Scientist: One arginine stands out on the target, the Mce-associated membrane protein from Actinocorallia: it sits on a strand, against two aromatic rings of an 87-residue minibinder.

The target sequence is: MMKTRFLPSITLITLLAPSAVSCAATPPPDAGSFAPSGTTAPQAAPIPLPTTPTITKAEADKIVLDRYRLYQETYEKAYATGDPSPLADIAVDPLLTIITNDVNATYTKGHIWRFTNLLNPRIQKRSKDLSEIIVIDCVRTLAAYRYSKKTGKRTGGTEKSSTYSYAALFQYDGTTWSVAEARKGKPC

The starting binder is: NALFREIESLFSIIFQLWWIQNNDDDDVDDERKKLAERLKRDLRIIASGKASSVSSSSPLKAPFLSLSSSEQSAVIEYLRESLALLD

Here is the predicted structure of the unmutated complex.
Amino acid sequence: MMKTRFLPSITLITLLAPSAVSCAATPPPDAGSFAPSGTTAPQAAPIPLPTTPTITKAEADKIVLDRYRLYQETYEKAYATGDPSPLADIAVDPLLTIITNDVNATYTKGHIWRFTNLLNPRIQKRSKDLSEIIVIDCVRTLAAYRYSKKTGKRTGGTEKSSTYSYAALFQYDGTTWSVAEARKGKPC
Amino acid sequence: NALFREIESLFSIIFQLWWIQNNDDDDVDDERKKLAERLKRDLRIIASGKASSVSSSSPLKAPFLSLSSSEQSAVIEYLRESLALLD
């Protein structure tokens, strides 16, 4: 097997690629792929160099967990309204662009999603300077319903609850933490 | 800006390595796990200021060495703080 010599070159490229689809906090039903620019042509905001917060670990943890719940609420509302603009208050790139594009694509296809996620997050890891913090969660989607934007009628979805593991990387910007990356994993 | 792109790449790599380490994901085969461990070692070598000792086959070496000395110092400082995520 030639995997060791060949794999470092090929797998390194694969491992280095951002997992944009996996990082999207996709709704339980379906995530479409989509690439149009919005009316405010999104530029990847310059990624600031990390800054160091001056508060304790316990204070940072509380802020991050509160902002995680706000993120999840804002995420749900974006699909329910077809308006992703409030996400900019809680998320940054690359995640912000990924979710914004998916919400816009979903809405352009004529779909509205309504779903409720039950959350039980915890802090998993922190950088030494607290500038980056990982939240983990087992998200339970109770039910997810799809509606036609045009008619307001239900067109799909499921009443079967499901779970997935979720991890969110929060970054400090000098004032607060925002979610920059996320991954959705196996049922938990 | 080369420094910003490098730091963006590195935090994405670190988060992906964290995910592989902390999830018993059957989709990540043994070869990808071995590669992840090699990348962690290479990042720790770079963070220690010894990037010249990293294998020339590592995809982390050339992008780092292409940075200016002041940019390399900023990346090293970033790695020293952020690699705690993998501990």

Colleague: The structures and binding effects here are all computed predictions, so experiments might show something different.

Scientist: The first trial pairs W19I with A84D. The binder's Trp19, in helix 1, rests against the target's Ala167, Arg183, Lys184 and Gly185, while its Ala84, in helix 4, meets target Ser127 and Lys128. Is the variant better, worse or equivalent?

Colleague: It is predicted to be far worse, with no reliable placement on the target. Losing the broad indole ring or adding a charge could each be responsible. The start remains the baseline, meaning the best design so far.

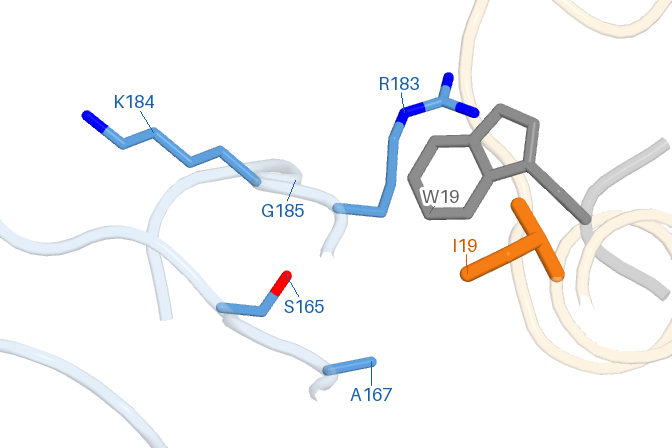
W19I near target Ala167, Arg183, Lys184 and Gly185, with the old side chain gray, the new one orange and target residues blue. Each close-up shows one of several predicted models, with close polar atoms joined by dashes; some don't hold up in repeat predictions, and the text doesn't count them.

Scientist: E8A shortens a helix 1 glutamate that touches target Ile47. Is it worth synthesizing for tighter binding?

Colleague: No, predicted binding is far weaker, and the binder's position is uncertain. The Ile47 contact may matter in this sequence, but hardly explains so large a drop.

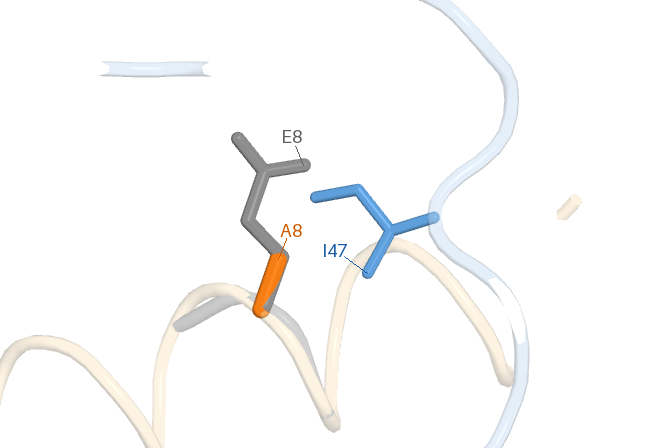
E8A laid onto the earlier pose, beside target Ile47.

Scientist: Next come Q16M and A36L. The binder's Gln16, in helix 1, grazes target Thr14, Leu16, Ala17 and Arg183, and its Ala36, in helix 2, has no lasting contact. Does the pair gain affinity?

Colleague: No, computed affinity falls sharply. No dependable arrangement emerges, so I can't blame either hydrophobic replacement individually.

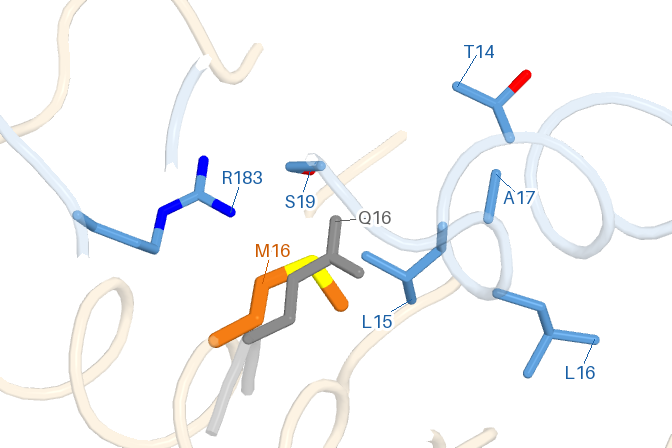
Q16M laid onto the earlier pose, near target Thr14, Leu16, Ala17 and Arg183.

Scientist: The binder's Trp18 hydrogen-bonds to target Gln124 and lies against Ile134, Ile136 and Ala167 on the target's strands. Would W18F destabilise the complex?

Colleague: Yes, severely, according to the prediction, which yields no trustworthy pose. Phenylalanine is smaller and lacks the indole NH, so this spot probably needs tryptophan's breadth, its hydrogen bond, or both.

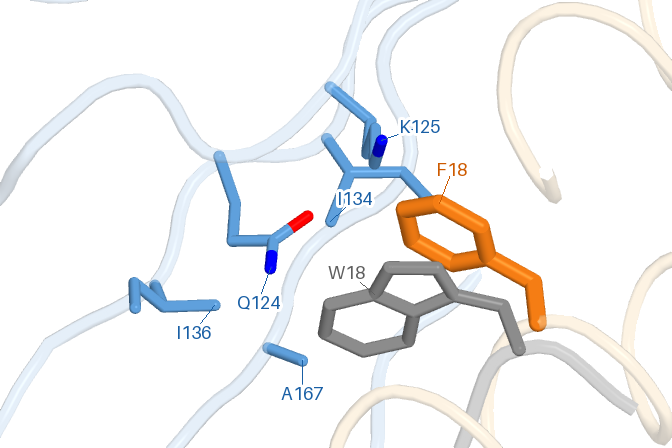
W18F laid onto the earlier pose, near target Gln124, Ile134, Ile136 and Ala167.

Scientist: F4Q with E8A changes two helix 1 residues, which touch target Leu49 and Ile47 respectively. Before I order it, does it hurt binding?

Colleague: No, it is predicted to help, and both replacements enter the baseline. Neither new residue keeps a steady contact, but binder Phe11 now also reaches target Glu132 and Ala180. Since E8A alone fares badly, its effect seems to depend on position 4. Perhaps releasing both contacts lets the helix settle differently.

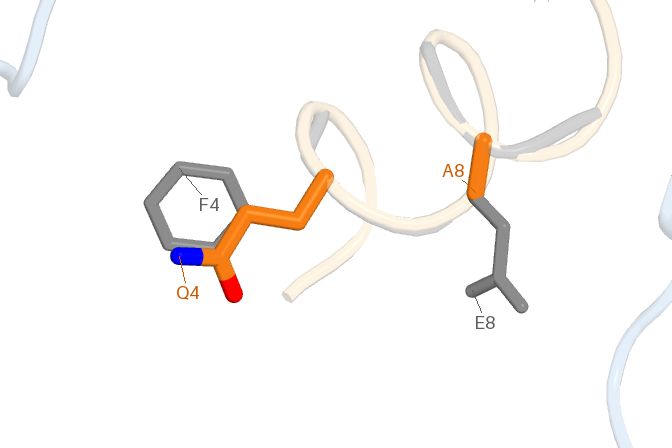
F4Q and E8A, with the old binder laid onto the new pose and no target residue close enough to draw.

Scientist: The binder's Glu81, in helix 4, shares a backbone hydrogen bond with target Lys128. It also bonds to the backbone of target Asp129, close to that residue's negative charge. What is the expected effect of E81N?

Colleague: It is expected to enhance binding greatly, and it joins the baseline. Asparagine keeps the backbone bond to Lys128, fits against both loop residues and hydrogen-bonds to Asp129. The likely benefit is removing repulsion while keeping a polar partner for the loop.

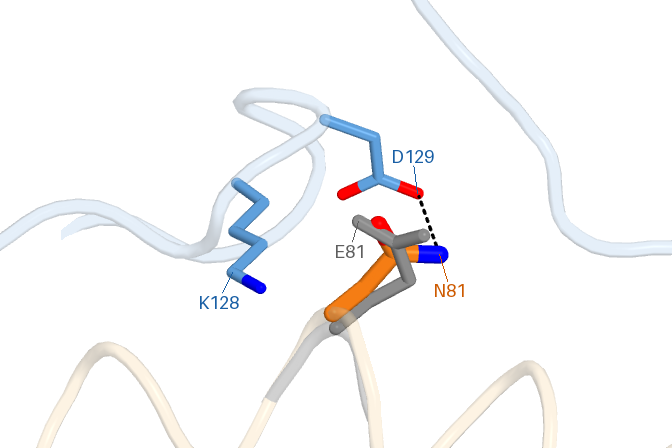
E81N beside target Lys128 and Asp129.

Scientist: How do you rate F15Y? The binder's Phe15 nestles among target Ile134, Ala167, Leu169, Glu181, Ala182 and Arg183.

Colleague: As a worse binder, by prediction. Tyrosine hydrogen-bonds to the Ala167 backbone but keeps its packing only with Leu169 and Glu181. Accommodating the hydroxyl probably unseats the ring. Binder Gln16 gains contact with target Ala17, and binder Asp25 forms a salt bridge with target Arg183, but these don't compensate.

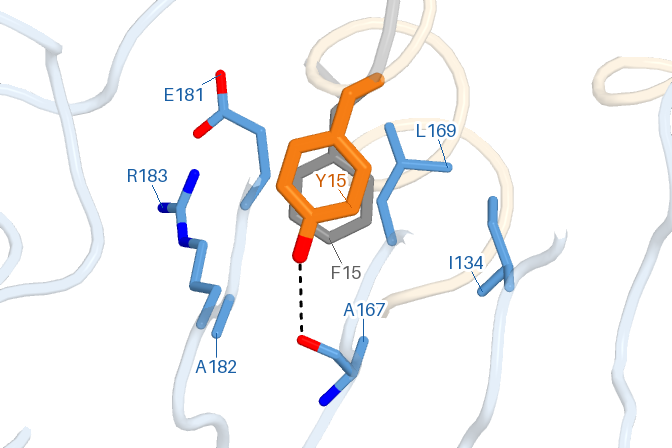
F15Y among target Ile134, Ala167, Leu169, Glu181, Ala182 and Arg183.

Scientist: W19M with S82T replaces the tryptophan lying along target Arg183 to Gly185, plus a helix 4 serine that hydrogen-bonds to target Glu132. Is that worth making?

Colleague: No, it is modelled as binding far worse. Threonine preserves the hydrogen bond, whereas methionine touches only Arg183. I suspect a flexible chain can't cover the strand as a flat ring does, though this trial alone can't separate the replacements.

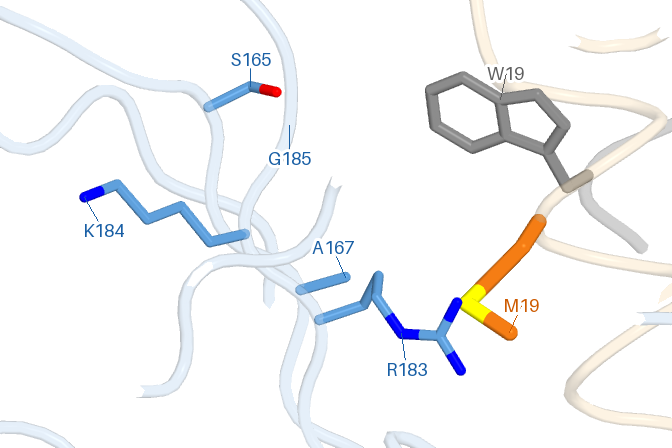
W19M near target Ala167, Arg183, Lys184 and Gly185.

Scientist: In the baseline, binder Ala36 brushes target Leu16, and binder Asn81 holds target Lys128 and Asp129. Do A36I and N81D together raise affinity?

Colleague: No, predicted affinity drops steeply, and the binder sits differently. The isoleucine has no consistent partner, and the aspartate contacts Lys128 but no longer Asp129. Renewed charge repulsion is plausible, although A36I may contribute.

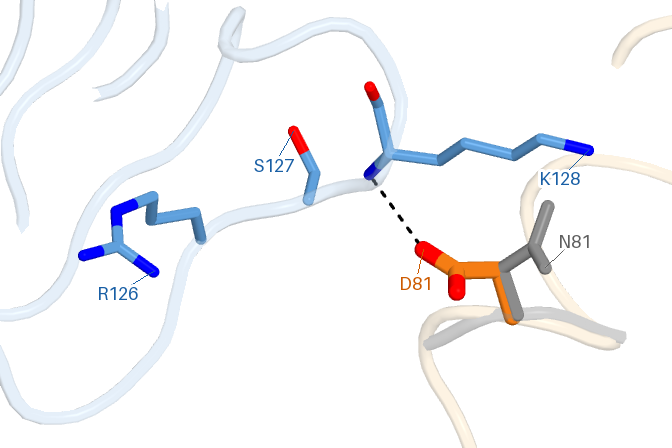
N81D near target Arg126, Ser127 and Lys128, with the old binder laid onto the new pose.

Scientist: W19Q with S82H again alters the ring over target Arg183 and the serine bonded to target Glu132. Would you expect a less stable complex?

Colleague: Yes, much less stable in the prediction. Glutamine touches and hydrogen-bonds to Arg183 alone. Histidine bonds to target Ser131 and Glu132 and also meets target Pro50 and Ser127. Meanwhile, binder Phe11 and Phe15 both lose some packing, which suggests that extra polar contacts can't make up for a poorly seated helix 1.

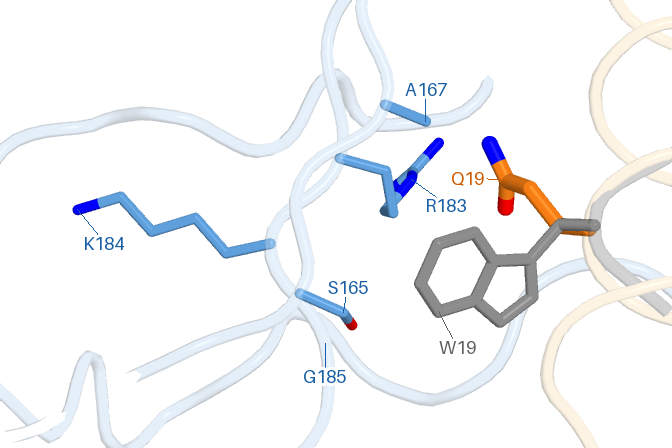
W19Q near target Ser165, Ala167 and Arg183 to Gly185.

Scientist: Suppose I order L3F with N81W. The binder's Leu3, in helix 1, has no regular contact, and its Asn81 lies against target Lys128 and Asp129. Does binding suffer?

Colleague: Yes, predicted binding suffers badly, leaving no credible pose. Tryptophan may be too bulky for that loop, but L3F can't be ruled out.

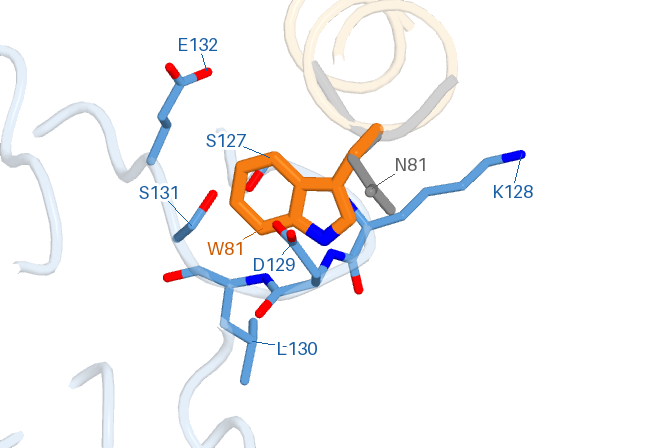
N81W laid onto the earlier pose, beside target Ser127 to Glu132.

Scientist: Briefly, what should A36I do alone, given that the alanine only skims target Leu16?

Colleague: It is expected to diminish binding. Isoleucine also just skims Leu16, and binder Gln16 gains a hydrogen bond to that residue's backbone, so the contacts don't explain the loss. The drop is smaller than with N81D included, implying that the aspartate does harm of its own.

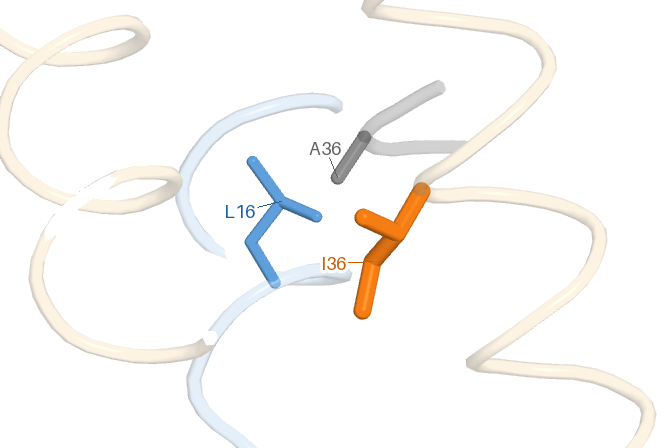
A36I beside target Leu16.

Scientist: A74L enlarges a helix 4 alanine with no stable target contact. Better, worse or equivalent?

Colleague: About equivalent in predicted binding, so the baseline stays. Leucine finds no steady partner either, and its extra hydrophobic surface presumably goes unused.

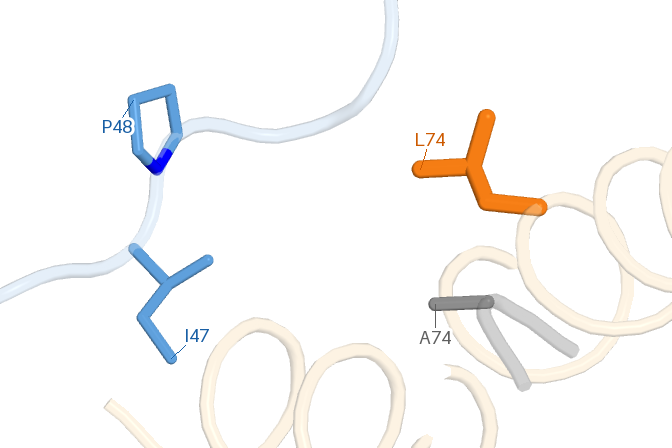
A74L with target Ile47 and Pro48.

Scientist: Is A36L alone worth synthesizing? It replaces the same helix 2 alanine at the edge of target Leu16.

Colleague: No, it is predicted to bind worse. The leucine makes no lasting contact and the pose shifts. Binder Ile13 loses its packing with target Leu12, as do binder Gln16 and Leu17 with target Leu16. As both isoleucine and leucine cost something, position 36 probably suits a small residue.

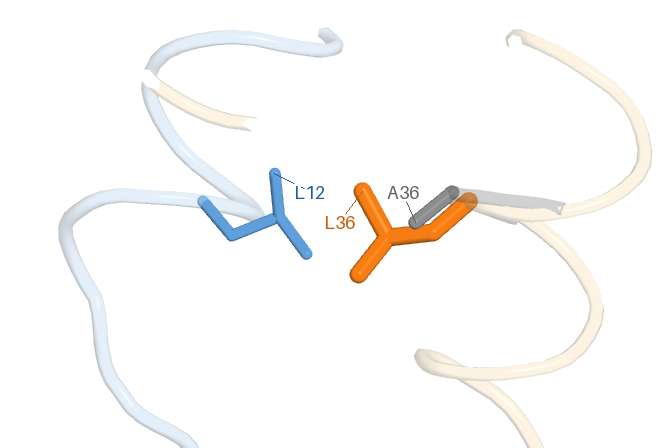
A36L near target Leu12, with the old binder laid onto the new pose.

Scientist: W19Q by itself removes the ring spanning target Ala167 and Arg183 to Gly185. Is that a gain in affinity?

Colleague: No, it reduces modelled affinity. Glutamine reaches only Arg183 and the binder shifts, supporting the idea that broad coverage matters. The loss is milder than with S82H included, so the histidine probably adds damage in that pair.

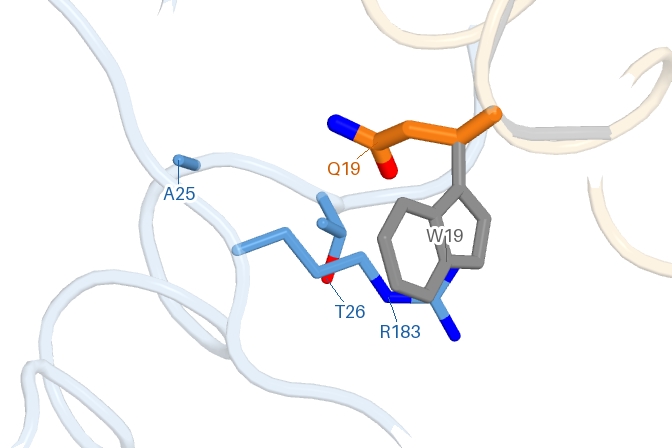
W19Q near target Ala25, Thr26 and Arg183, with the old binder laid onto the new pose.

Scientist: In the binder's helix 2, Arg32 lightly touches target Leu15, Leu16 and Ala17, and Leu35 leans on target Leu15. Would R32V with L35M destabilise the complex?

Colleague: No, computed stability stays about the same, and neither is kept. Valine grazes target Phe6 and methionine meets target Leu16, while the pose shifts and binder Ile13 and Leu17 lose contacts. This hydrophobic patch may tolerate several arrangements, or the replacements may offset each other.

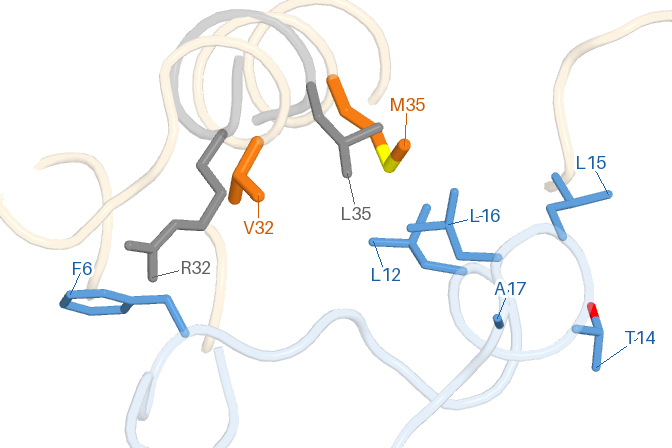
R32V and L35M near target Phe6, Leu12, Leu15 and Leu16.

Scientist: The binder's Phe11 lies against target Glu132, Leu169, Gln171, Ala180 and Glu181. Before F11R goes on the order sheet, does it hurt?

Colleague: No, it improves predicted binding and becomes part of the baseline. Arginine still contacts Leu169 and Ala180, and hydrogen-bonds to target Gln171 and the backbone of target Asp93. Its hydrocarbon stem and polar tip probably suit this mixed surface better than a phenyl ring. Elsewhere, binder Gln16 gains a hydrogen bond to target Arg183, while binder Phe15 loses touch with target Ile134.

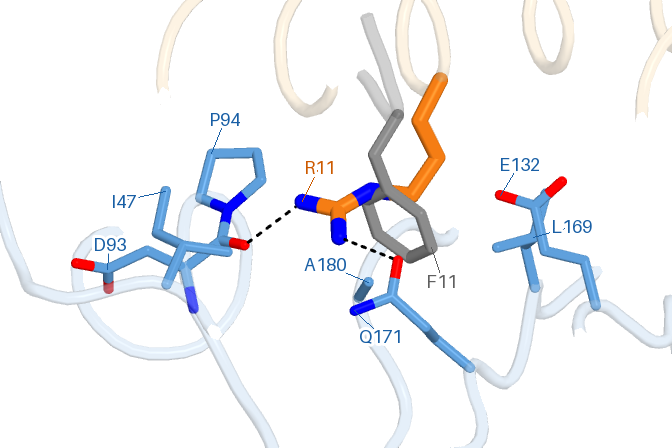
F11R among target Asp93, Glu132, Leu169, Gln171 and Ala180.

Scientist: What effect should I report for S82T, where the serine hydrogen-bonds to target Glu132?

Colleague: Essentially none is expected, so the baseline keeps serine. Threonine rests against Glu132 without that bond, and the start of helix 1 trades contacts along target Ile47 to Leu49. This tolerance points to W19M as the main liability in the earlier pair, though the baseline has changed since.

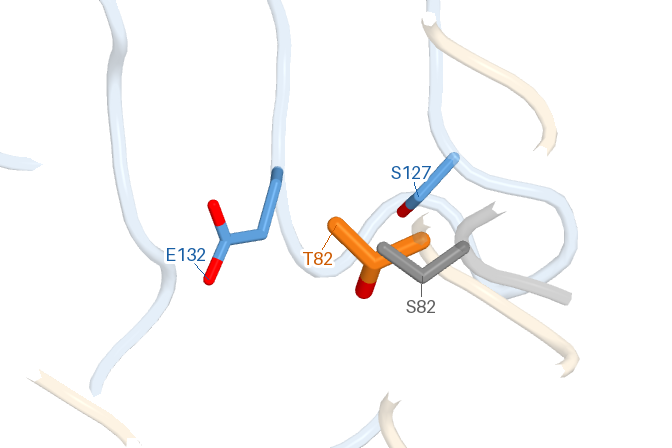
S82T beside target Ser127 and Glu132.

Scientist: Which design ranks best overall?

Colleague: The one carrying F4Q, E8A, F11R and E81N. It is predicted to bind far better than the start, with a confidently modelled interface.

Its sequence is: NALQREIASLRSIIFQLWWIQNNDDDDVDDERKKLAERLKRDLRIIASGKASSVSSSSPLKAPFLSLSSSEQSAVIEYLRNSLALLD

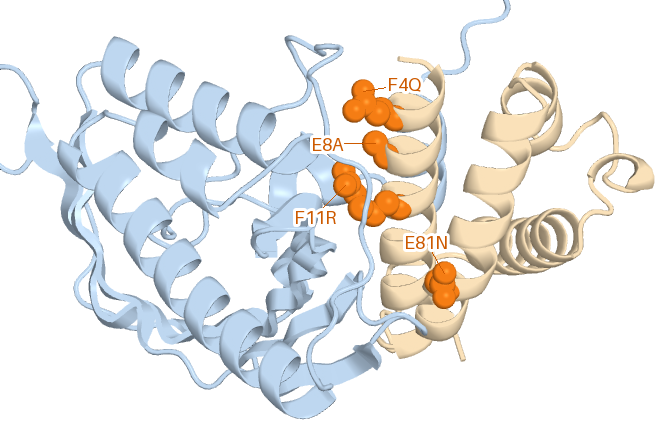
The whole final complex, with the target pale blue, the binder pale orange and side chains that differ from the start as orange spheres.

Scientist: So what does this target want from a binder?

Colleague: The predictions favor an aromatic face on helix 1 against the target's strands: Phe15 over target Ala167 and Leu169, Trp18 bonded to target Gln124, and Trp19 along target Arg183 to Gly185. Beside them, binder position 11 does better with arginine, which both packs and donates hydrogen bonds. Gln4 and Ala8 are supported only as a pair.

On helix 4, they favor a compact, neutral, polar residue at 81, next to target Asp129, and serine or threonine at 82, by target Glu132. They argue against shrinking either tryptophan, adding a hydroxyl at 15, enlarging Ala36, or placing a negative charge at 81.